# Designing a minibinder for a Pseudonocardia LysM protein

Our target is a LysM peptidoglycan-binding domain-containing protein from Pseudonocardia.

Target sequence: MMSAGAVVGLGSVAEAAGGATARSAVPAATAEVTVRTGDTMWDVARRSAPGVDVSAVVERIVADNGLSTVSLRPGQILRVPAG

Starting minibinder: MSDEEDEEIRRAIRIIIMLIERAIKKGASEEEIIRIVREFARDGPPEIAQIAEIIIREIKKAFS

Predicted structure:
């Protein structure tokens, strides 16, 4: 079990986890999609860039859309990697 | 644990930290931030659930 203190510290976890990571499969281009009833963030990510590491796609979606939650509403417009 | 699983967990931690930081900047309450962490952990890798509980404990300490 990992220590939560090391995980939640101001900026330190983000820097440790965000070192030079290869994201070669995530497309740079984006498109807008509409959230459907019952969609999770992971559902949208899998649909938008099939065959790409889903967590990498989620990270991009959260970053690109300025999100503070992964909770989605039906009809919500998201900018997602187009692949 | 494989290198691929480690990378997935590392990404998940980066995502949750980004969500928390943004929620704080938007003035989210302690309760709202905890909800964000729990929702993230619900759909993510099982290992994140344990980490999410630890993160929630730290959030509660920070707001107390």
């Amino acid at each position: 079990m990992m220590s939560a203190g090391a995980v939640v510290g101001l900026g330190s976890v983000a820097e440790a986890a965000g070192g030079a990571t290869a994201r070669s499969a995530v497309p740079a281009a984006t498109a807008e999609v509409t959230v459907r009833t019952g969609d999770t963030m992971w559902d949208v990510a899998r649909r938008s860039a099939p065959g790409v590491d889903v967590s990498a796609v989620v990270e991009r979606i959260v970053a690109d859309n300025g999100l503070s939650t992964v909770s989605l509403r039906p009809g919500q417009i998201l900018r997602v990697p187009a692949g | 644990m494989s290198d691929e699983e480690d990378e997935e967990i590392r990404r998940a931690i980066r995502i949750i930290i980004m969500l928390i930081e943004r929620a704080i900047k938007k003035g989210a309450s302690e309760e709202e931030i905890i909800r964000i962490v729990r929702e993230f952990a619900r759909d993510g890798p099982p290992e994140i659930a344990q980490i999410a509980e630890i993160i929630i404990r730290e959030i509660k300490k920070a707001f107390s």

Every structure and binding effect we discuss is a computed prediction, not a measurement.

## Trial 1: R10K, E39D and F40Q

We make three substitutions in the binder. R10, on helix 1, only grazes target A17. On helix 2, E39 hydrogen-bonds to target T69, and F40 packs against target W42 and V70.

Predicted binding is much weaker, and the starting sequence remains our working design. The variant has no reliable pose to inspect. Trading an aromatic ring for a polar amide beside nonpolar partners could be costly, but so could shortening E39.

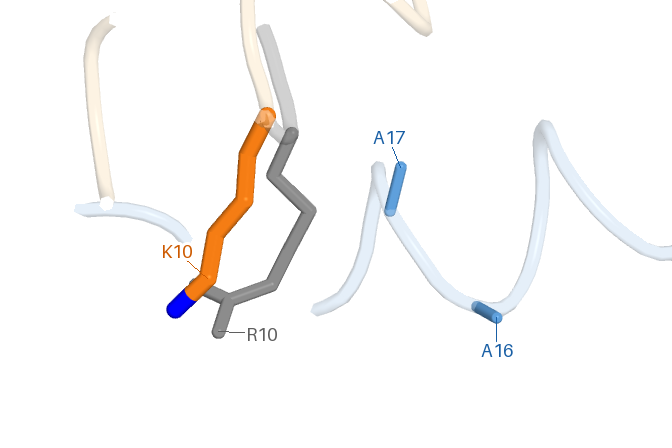
R10K near target A16 and A17, with the variant laid onto the earlier pose; close-ups show old side chains in gray, new ones in orange and target residues in blue. In every panel, a dashed line is a polar contact in that particular model; the text counts only contacts that most of the models share.

## Trial 2: E8D, K26Q and I36L

Binder E8 sits near another negative charge, target D53. Farther along helix 1, K26 rests on target S68, while I36 reaches S68 and T69 from helix 2.

This combination is expected to hurt, so we leave it behind. Its placement on the target is uncertain, and we cannot tell which of these fairly conservative substitutions matters.

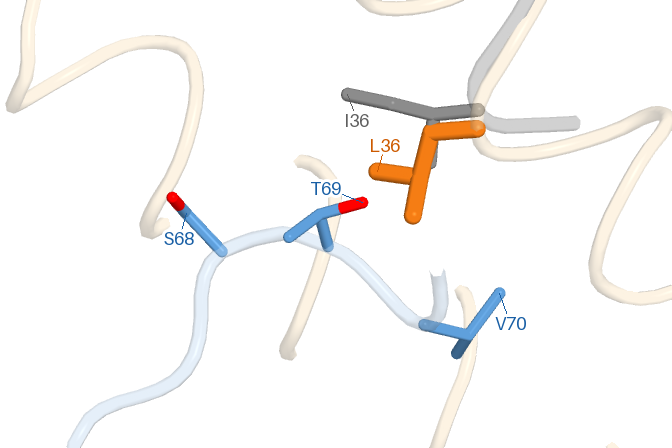
I36L beside target S68, T69 and V70.

## Trial 3: R22N

R22, on binder helix 1, hydrogen-bonds to the backbone of target V62, A63 and L67, and packs against G66 and S68.

With asparagine here, predicted binding is about the same, and the working design keeps arginine. N22 retains the bond to L67 and lies against G66, L67 and S68. The pose shifts, bringing binder M18 onto target E59. That closer packing may make up for the lost hydrogen bonds.

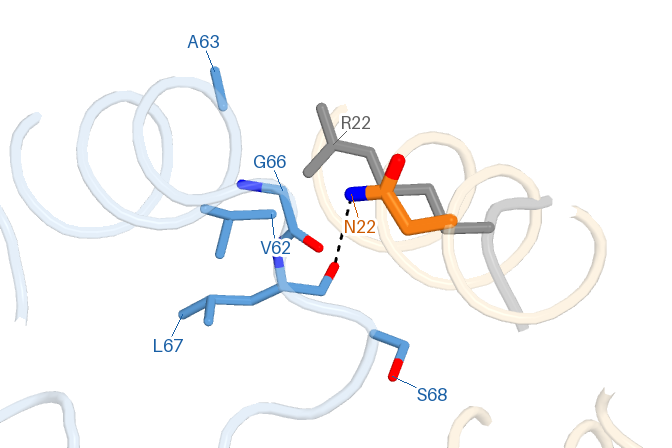
R22N with target V62, A63, G66, L67 and S68.

## Trial 4: G44M

G44 lies in the binder loop after helix 2 and just brushes target W42.

The substitution is predicted to be harmless, though no improvement, and is not adopted. The pose moves and M44 packs on W42. Methionine suits an aromatic face, but here the added contact brings no evident gain.

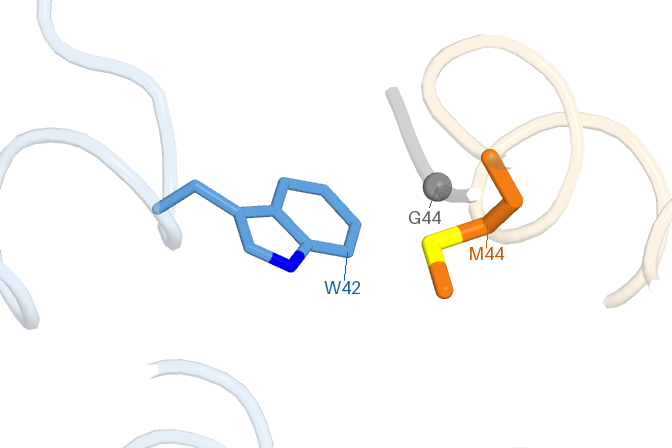
G44M next to target W42.

## Trial 5: L19N

L19 projects from binder helix 1 onto target V62, S68 and T69.

Asparagine is predicted to be very harmful, so leucine stays. No dependable pose emerges, but this single substitution is informative. The likely problem is that a polar amide loses leucine's hydrophobic packing and must shed water to occupy the same space.

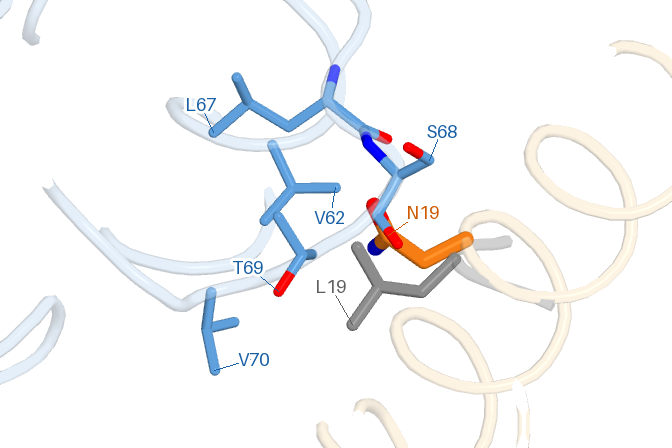
L19N laid onto the earlier pose, among target V62, L67, S68, T69 and V70.

## Trial 6: I13V

I13, in binder helix 1, has no consistent contact with the target.

Valine leaves predicted binding essentially unchanged, and we keep isoleucine. V13 now touches target A17, and binder I17 meets target A14. These small nonpolar contacts apparently add little.

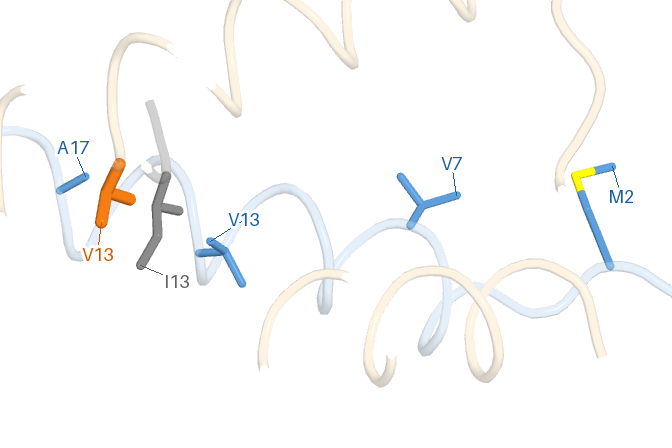
I13V with target M2, V7, V13 and A17.

## Trial 7: I9V

One helical turn earlier, binder I9 also lacks a regular partner on the target.

The predicted effect is neutral, and the working design stands. V9 finds no partner either, so removing a methyl group here seems to matter little.

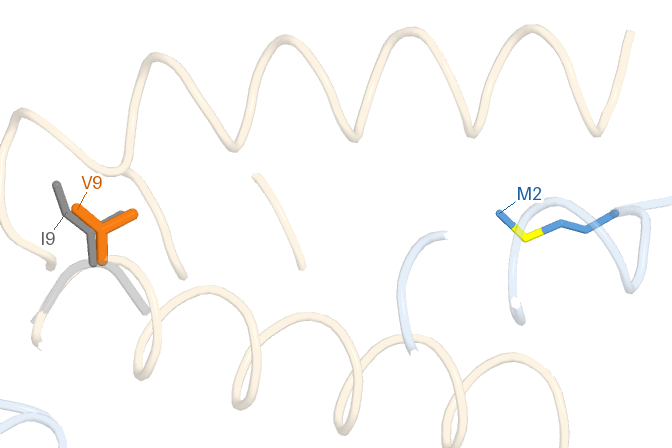
I9V and target M2.

## Trial 8: R11Y, R22F and F40V

Binder R11 forms a salt bridge with target D53 and packs on D53, S55 and A56. R22 binds the target backbone at V62, A63 and L67, and F40 covers W42 and V70.

Together these substitutions are expected to hurt badly, and we discard them. The model cannot place this variant with confidence. Losing a salt bridge, backbone hydrogen bonds or aromatic packing could each contribute.

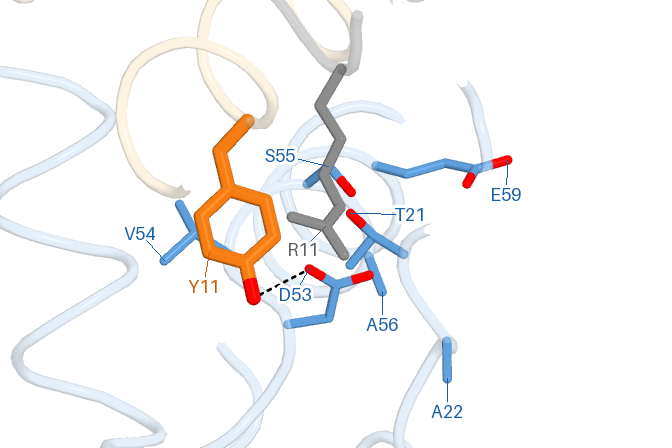
R11Y with target T21, A22, D53, V54, S55, A56 and E59.

## Trial 9: R22Y, F40V and D43K

Again we change binder R22, which bonds to the target backbone, and F40, which packs on target W42 and V70. We also reverse the charge of binder D43, which lies against target T40 and W42.

Predicted binding is far weaker, so none of this carries forward. The pose is unresolved. This variant shares F40V and an aromatic residue at 22 with the previous one, making both suspects without isolating either.

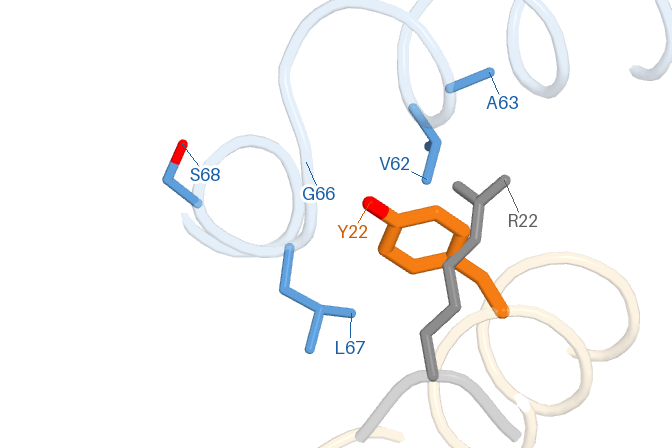
R22Y beside target V62, A63, G66, L67 and S68.

## Trial 10: E8Q, E21Y and E58R

Three binder glutamates change. E8 is near the like-charged target D53, E21 has no lasting contact, and E58, on helix 3, touches target A4.

The set is predicted to make little difference and is not kept. In a shifted pose, Q8 skims target S55, while Y21 and R58 make no persistent contact. Binder L19 gains target V70, and binder D43 loses W42. Any relief of charge repulsion seems small or offset by the other changes.

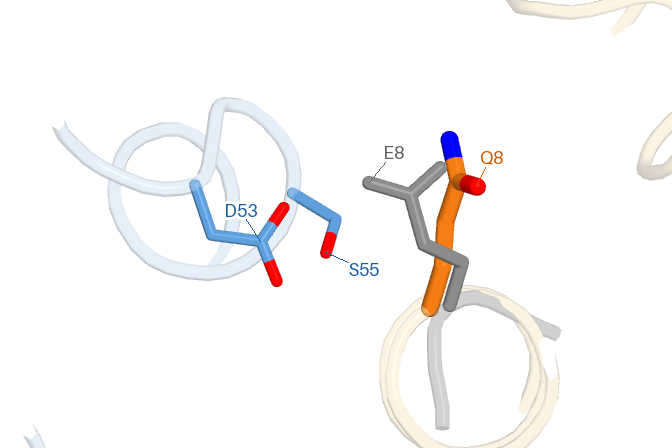
E8Q near target D53 and S55.

## Trial 11: E7L

E7, early in binder helix 1, makes only glancing contact with target T21.

Predicted binding holds level, and we retain glutamate. The pose shifts, but L7 settles against nothing on the target, which probably explains why its hydrophobic surface offers no benefit.

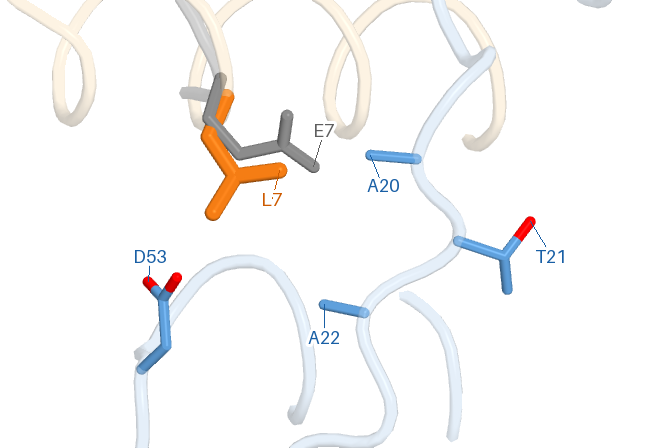
E7L with target A20, T21, A22 and D53.

## Trial 12: D43S

Now we change only binder D43, at the end of helix 2, where it packs against target T40 and W42.

Serine is predicted to be harmful, so aspartate stays. There is no trustworthy pose. The shorter, uncharged side chain may support this corner less well, although losing the W42 contact was tolerated in trial 10, so that contact alone is an incomplete explanation.

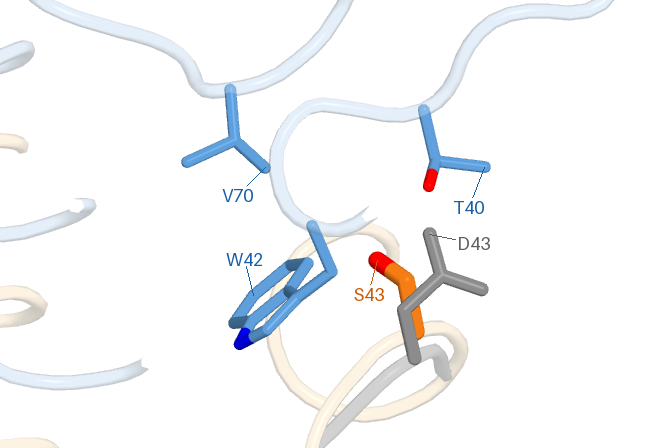
D43S laid onto the earlier pose, beside target T40, W42 and V70.

## Trial 13: R14D, A23G and D43S

Binder R14 forms a salt bridge with target E59, while also lying near the positive target R23. Binder A23 lightly touches target S68, and binder D43 rests on T40 and W42.

Predicted binding is weaker, and the working design is unchanged. The binder's position is again uncertain. Aspartate could repel E59 and glycine could loosen the helix, but D43S alone already gives a comparable predicted loss.

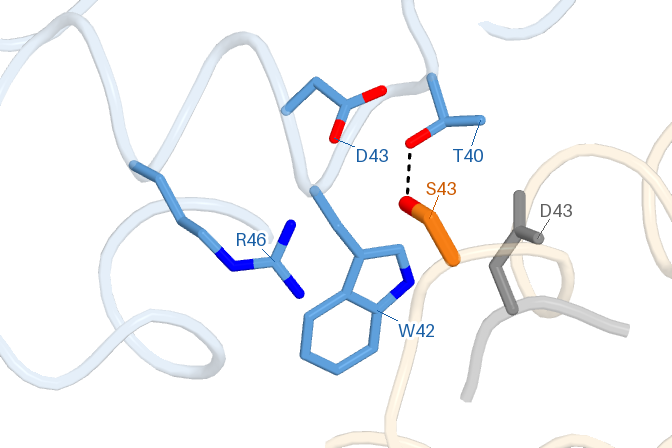
Binder D43S with target T40, W42, D43 and R46.

## Trial 14: R11N, R14H and E21M

Binder R11 and R14 form salt bridges with target D53 and E59, respectively. Binder E21 has no steady partner.

These substitutions are expected to hurt, and we drop them. With no secure pose, we can only infer that the acidic patch misses the arginines, since asparagine is neutral and histidine usually is too.

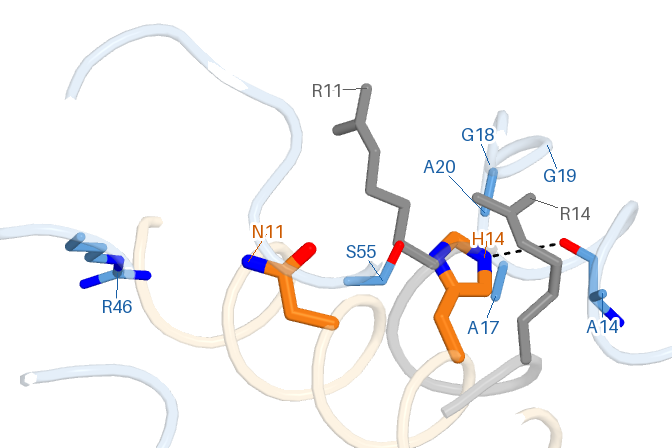
R14H and R11N with target A14, A17, G18, G19, A20, R46 and S55.

## Trial 15: M1S

M1 is the binder's N-terminal residue and makes no sustained contact with the target.

Predicted binding is stronger, and the M1S variant becomes the working design. S1 also stays clear of the target. The pose shifts and binder K26 loses its packing on target S68, but the contacts do not explain the gain.

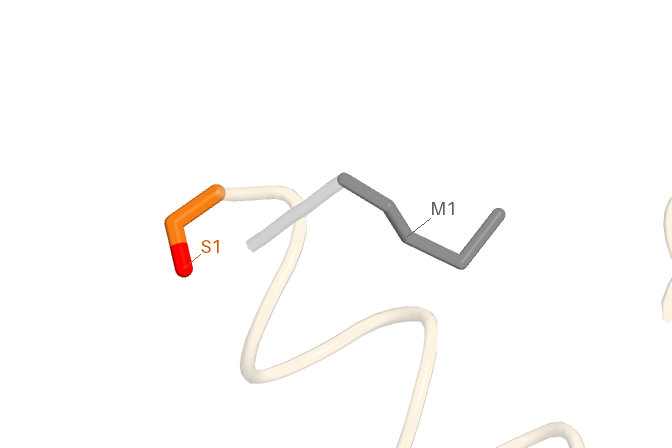
M1S with the old binder laid onto the new pose, and no target residue close enough to draw.

## Trial 16: F40W

In the new working design, binder F40 still packs against target W42 and V70.

Tryptophan is predicted to be very harmful, and we keep phenylalanine. W40 hardly reaches either partner. Elsewhere, binder L19 loses target V62, binder I36 loses S68, and binder R22 loses its bond to the A63 backbone. The larger ring probably fits poorly and disturbs the seating of both helices.

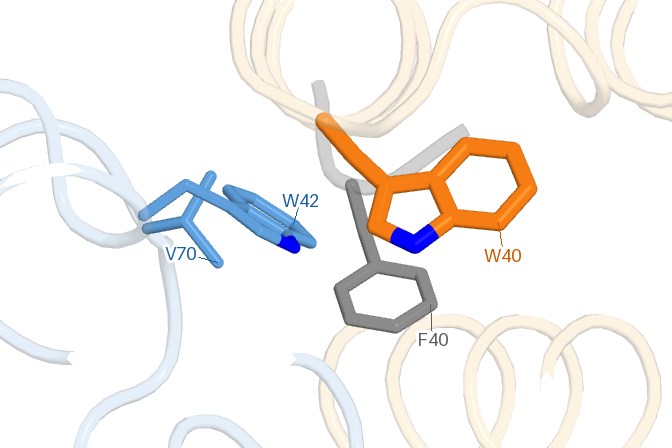
F40W beside target W42 and V70.

## Trial 17: E39L, F40W and D43N

All three positions lie on binder helix 2. E39 now hydrogen-bonds to target T69 and S71, F40 packs on W42 and V70, and D43 touches W42.

Predicted binding is much weaker, so we set the variant aside. It yields no convincing pose. Leucine cannot make the side-chain hydrogen bonds of E39, but F40W by itself could account for a loss this large.

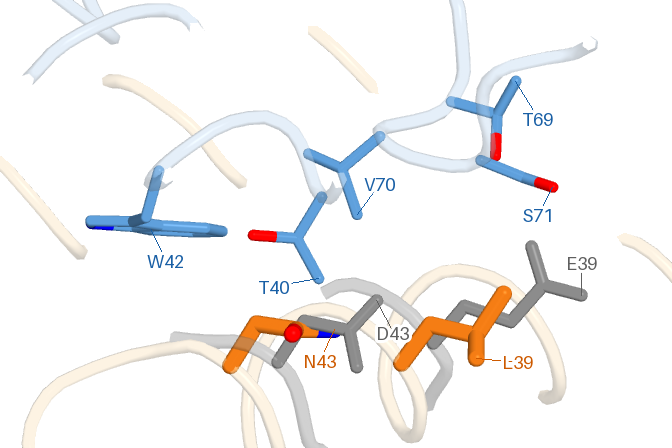
E39L and D43N with target T40, W42, T69, V70 and S71.

## Trial 18: M18H, I36M and E58D

Binder M18 packs on target V62 and A63, and binder I36 on S68 and T69. Binder E58 has no regular contact in the working design.

This set is expected to hurt considerably and is not retained. H18 only grazes V62, M36 keeps just T69, and D58 stays out of contact. Binder L19 gains target L67 and binder K26 regains S68, but R22 loses its bond to target A63. Poorer nonpolar packing at 18 and 36 is a plausible cause, though we cannot separate their effects.

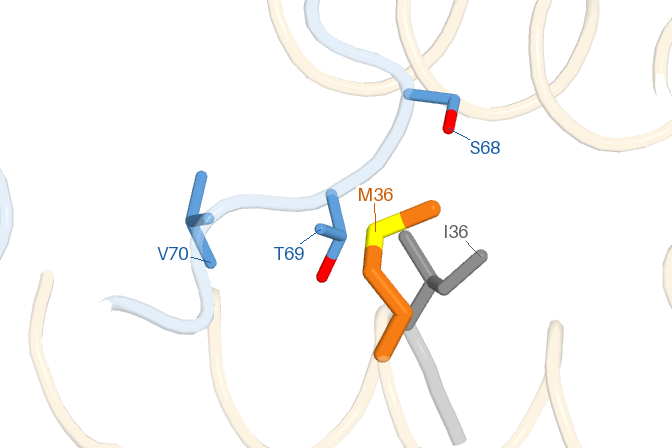
I36M with target S68, T69 and V70.

## Trial 19: D6E, R22N and G44M

Binder D6, on helix 1, has no consistent target contact. R22 hydrogen-bonds to the backbone of target V62, A63 and L67 and packs on A63, G66 and S68. G44 just brushes target W42.

Predicted binding is much stronger, and all three substitutions enter the working design. E6 remains out of contact. N22 lies against target G66, L67 and S68 and bonds to the L67 backbone, while M44 packs on W42. As the pose shifts, binder R11 and M18 gain packing on target E59, binder I15 leaves V58, and binder P45 leaves W42.

R22N and G44M were each predicted to be neutral in the starting design, and D6E is untested alone. The gain may reflect a better combined fit, possibly dependent on M1S, so no single substitution gets the credit.

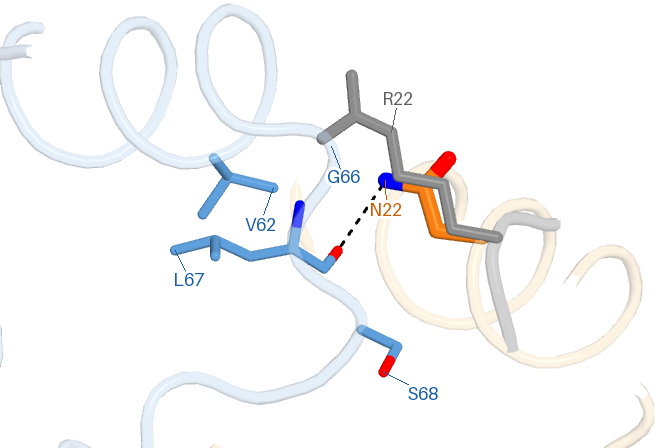
R22N with the old binder laid onto the new pose, beside target V62, G66, L67 and S68.

## The resulting design

The best design overall carries M1S, D6E, R22N and G44M. Its modelled interface is confident, and its predicted binding is much stronger than at the start.

Final sequence: SSDEEEEEIRRAIRIIIMLIENAIKKGASEEEIIRIVREFARDMPPEIAQIAEIIIREIKKAFS

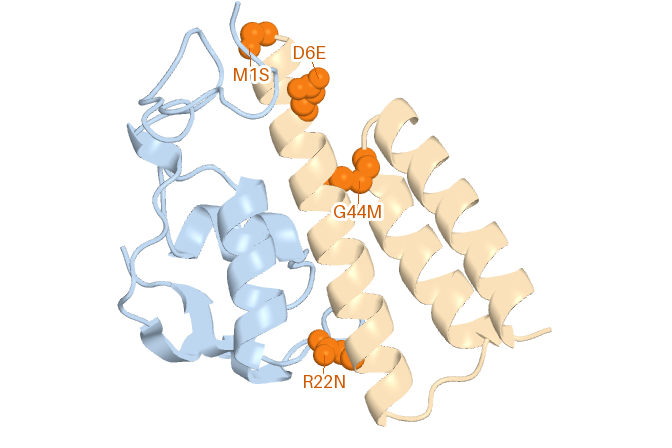
The whole final complex, with the target pale blue, the binder pale orange and side chains that differ from the start as orange spheres.

## What this target wants from a binder

The predictions favor hydrophobic side chains of the right size at the center of the interface. The clearest cases are binder L19, against target V62, S68 and T69, and binder F40, against W42 and V70. Binder I15, M18 and I36 extend that packing, though none is tested alone.

Around this center, the models favor complementary polar groups. Binder R11 forms salt bridges with target D53 and E59, R14 pairs with E59, and E39 hydrogen-bonds to T69 and S71. Support for these comes from contacts and combined substitutions. Binder N22 and K26 bond to the target's loop backbone at L67 and G66, and binder M44 adds packing on W42. N22 and M44 are favored as part of a set that includes E6 and S1.

The predictions argue against asparagine at 19, tryptophan at 40 and serine at 43. Less directly, they discourage smaller residues at 40 and removing the positive charges at 11 and 14. Binder positions 7, 9 and 13 tolerate the substitutions tried, with no predicted gain.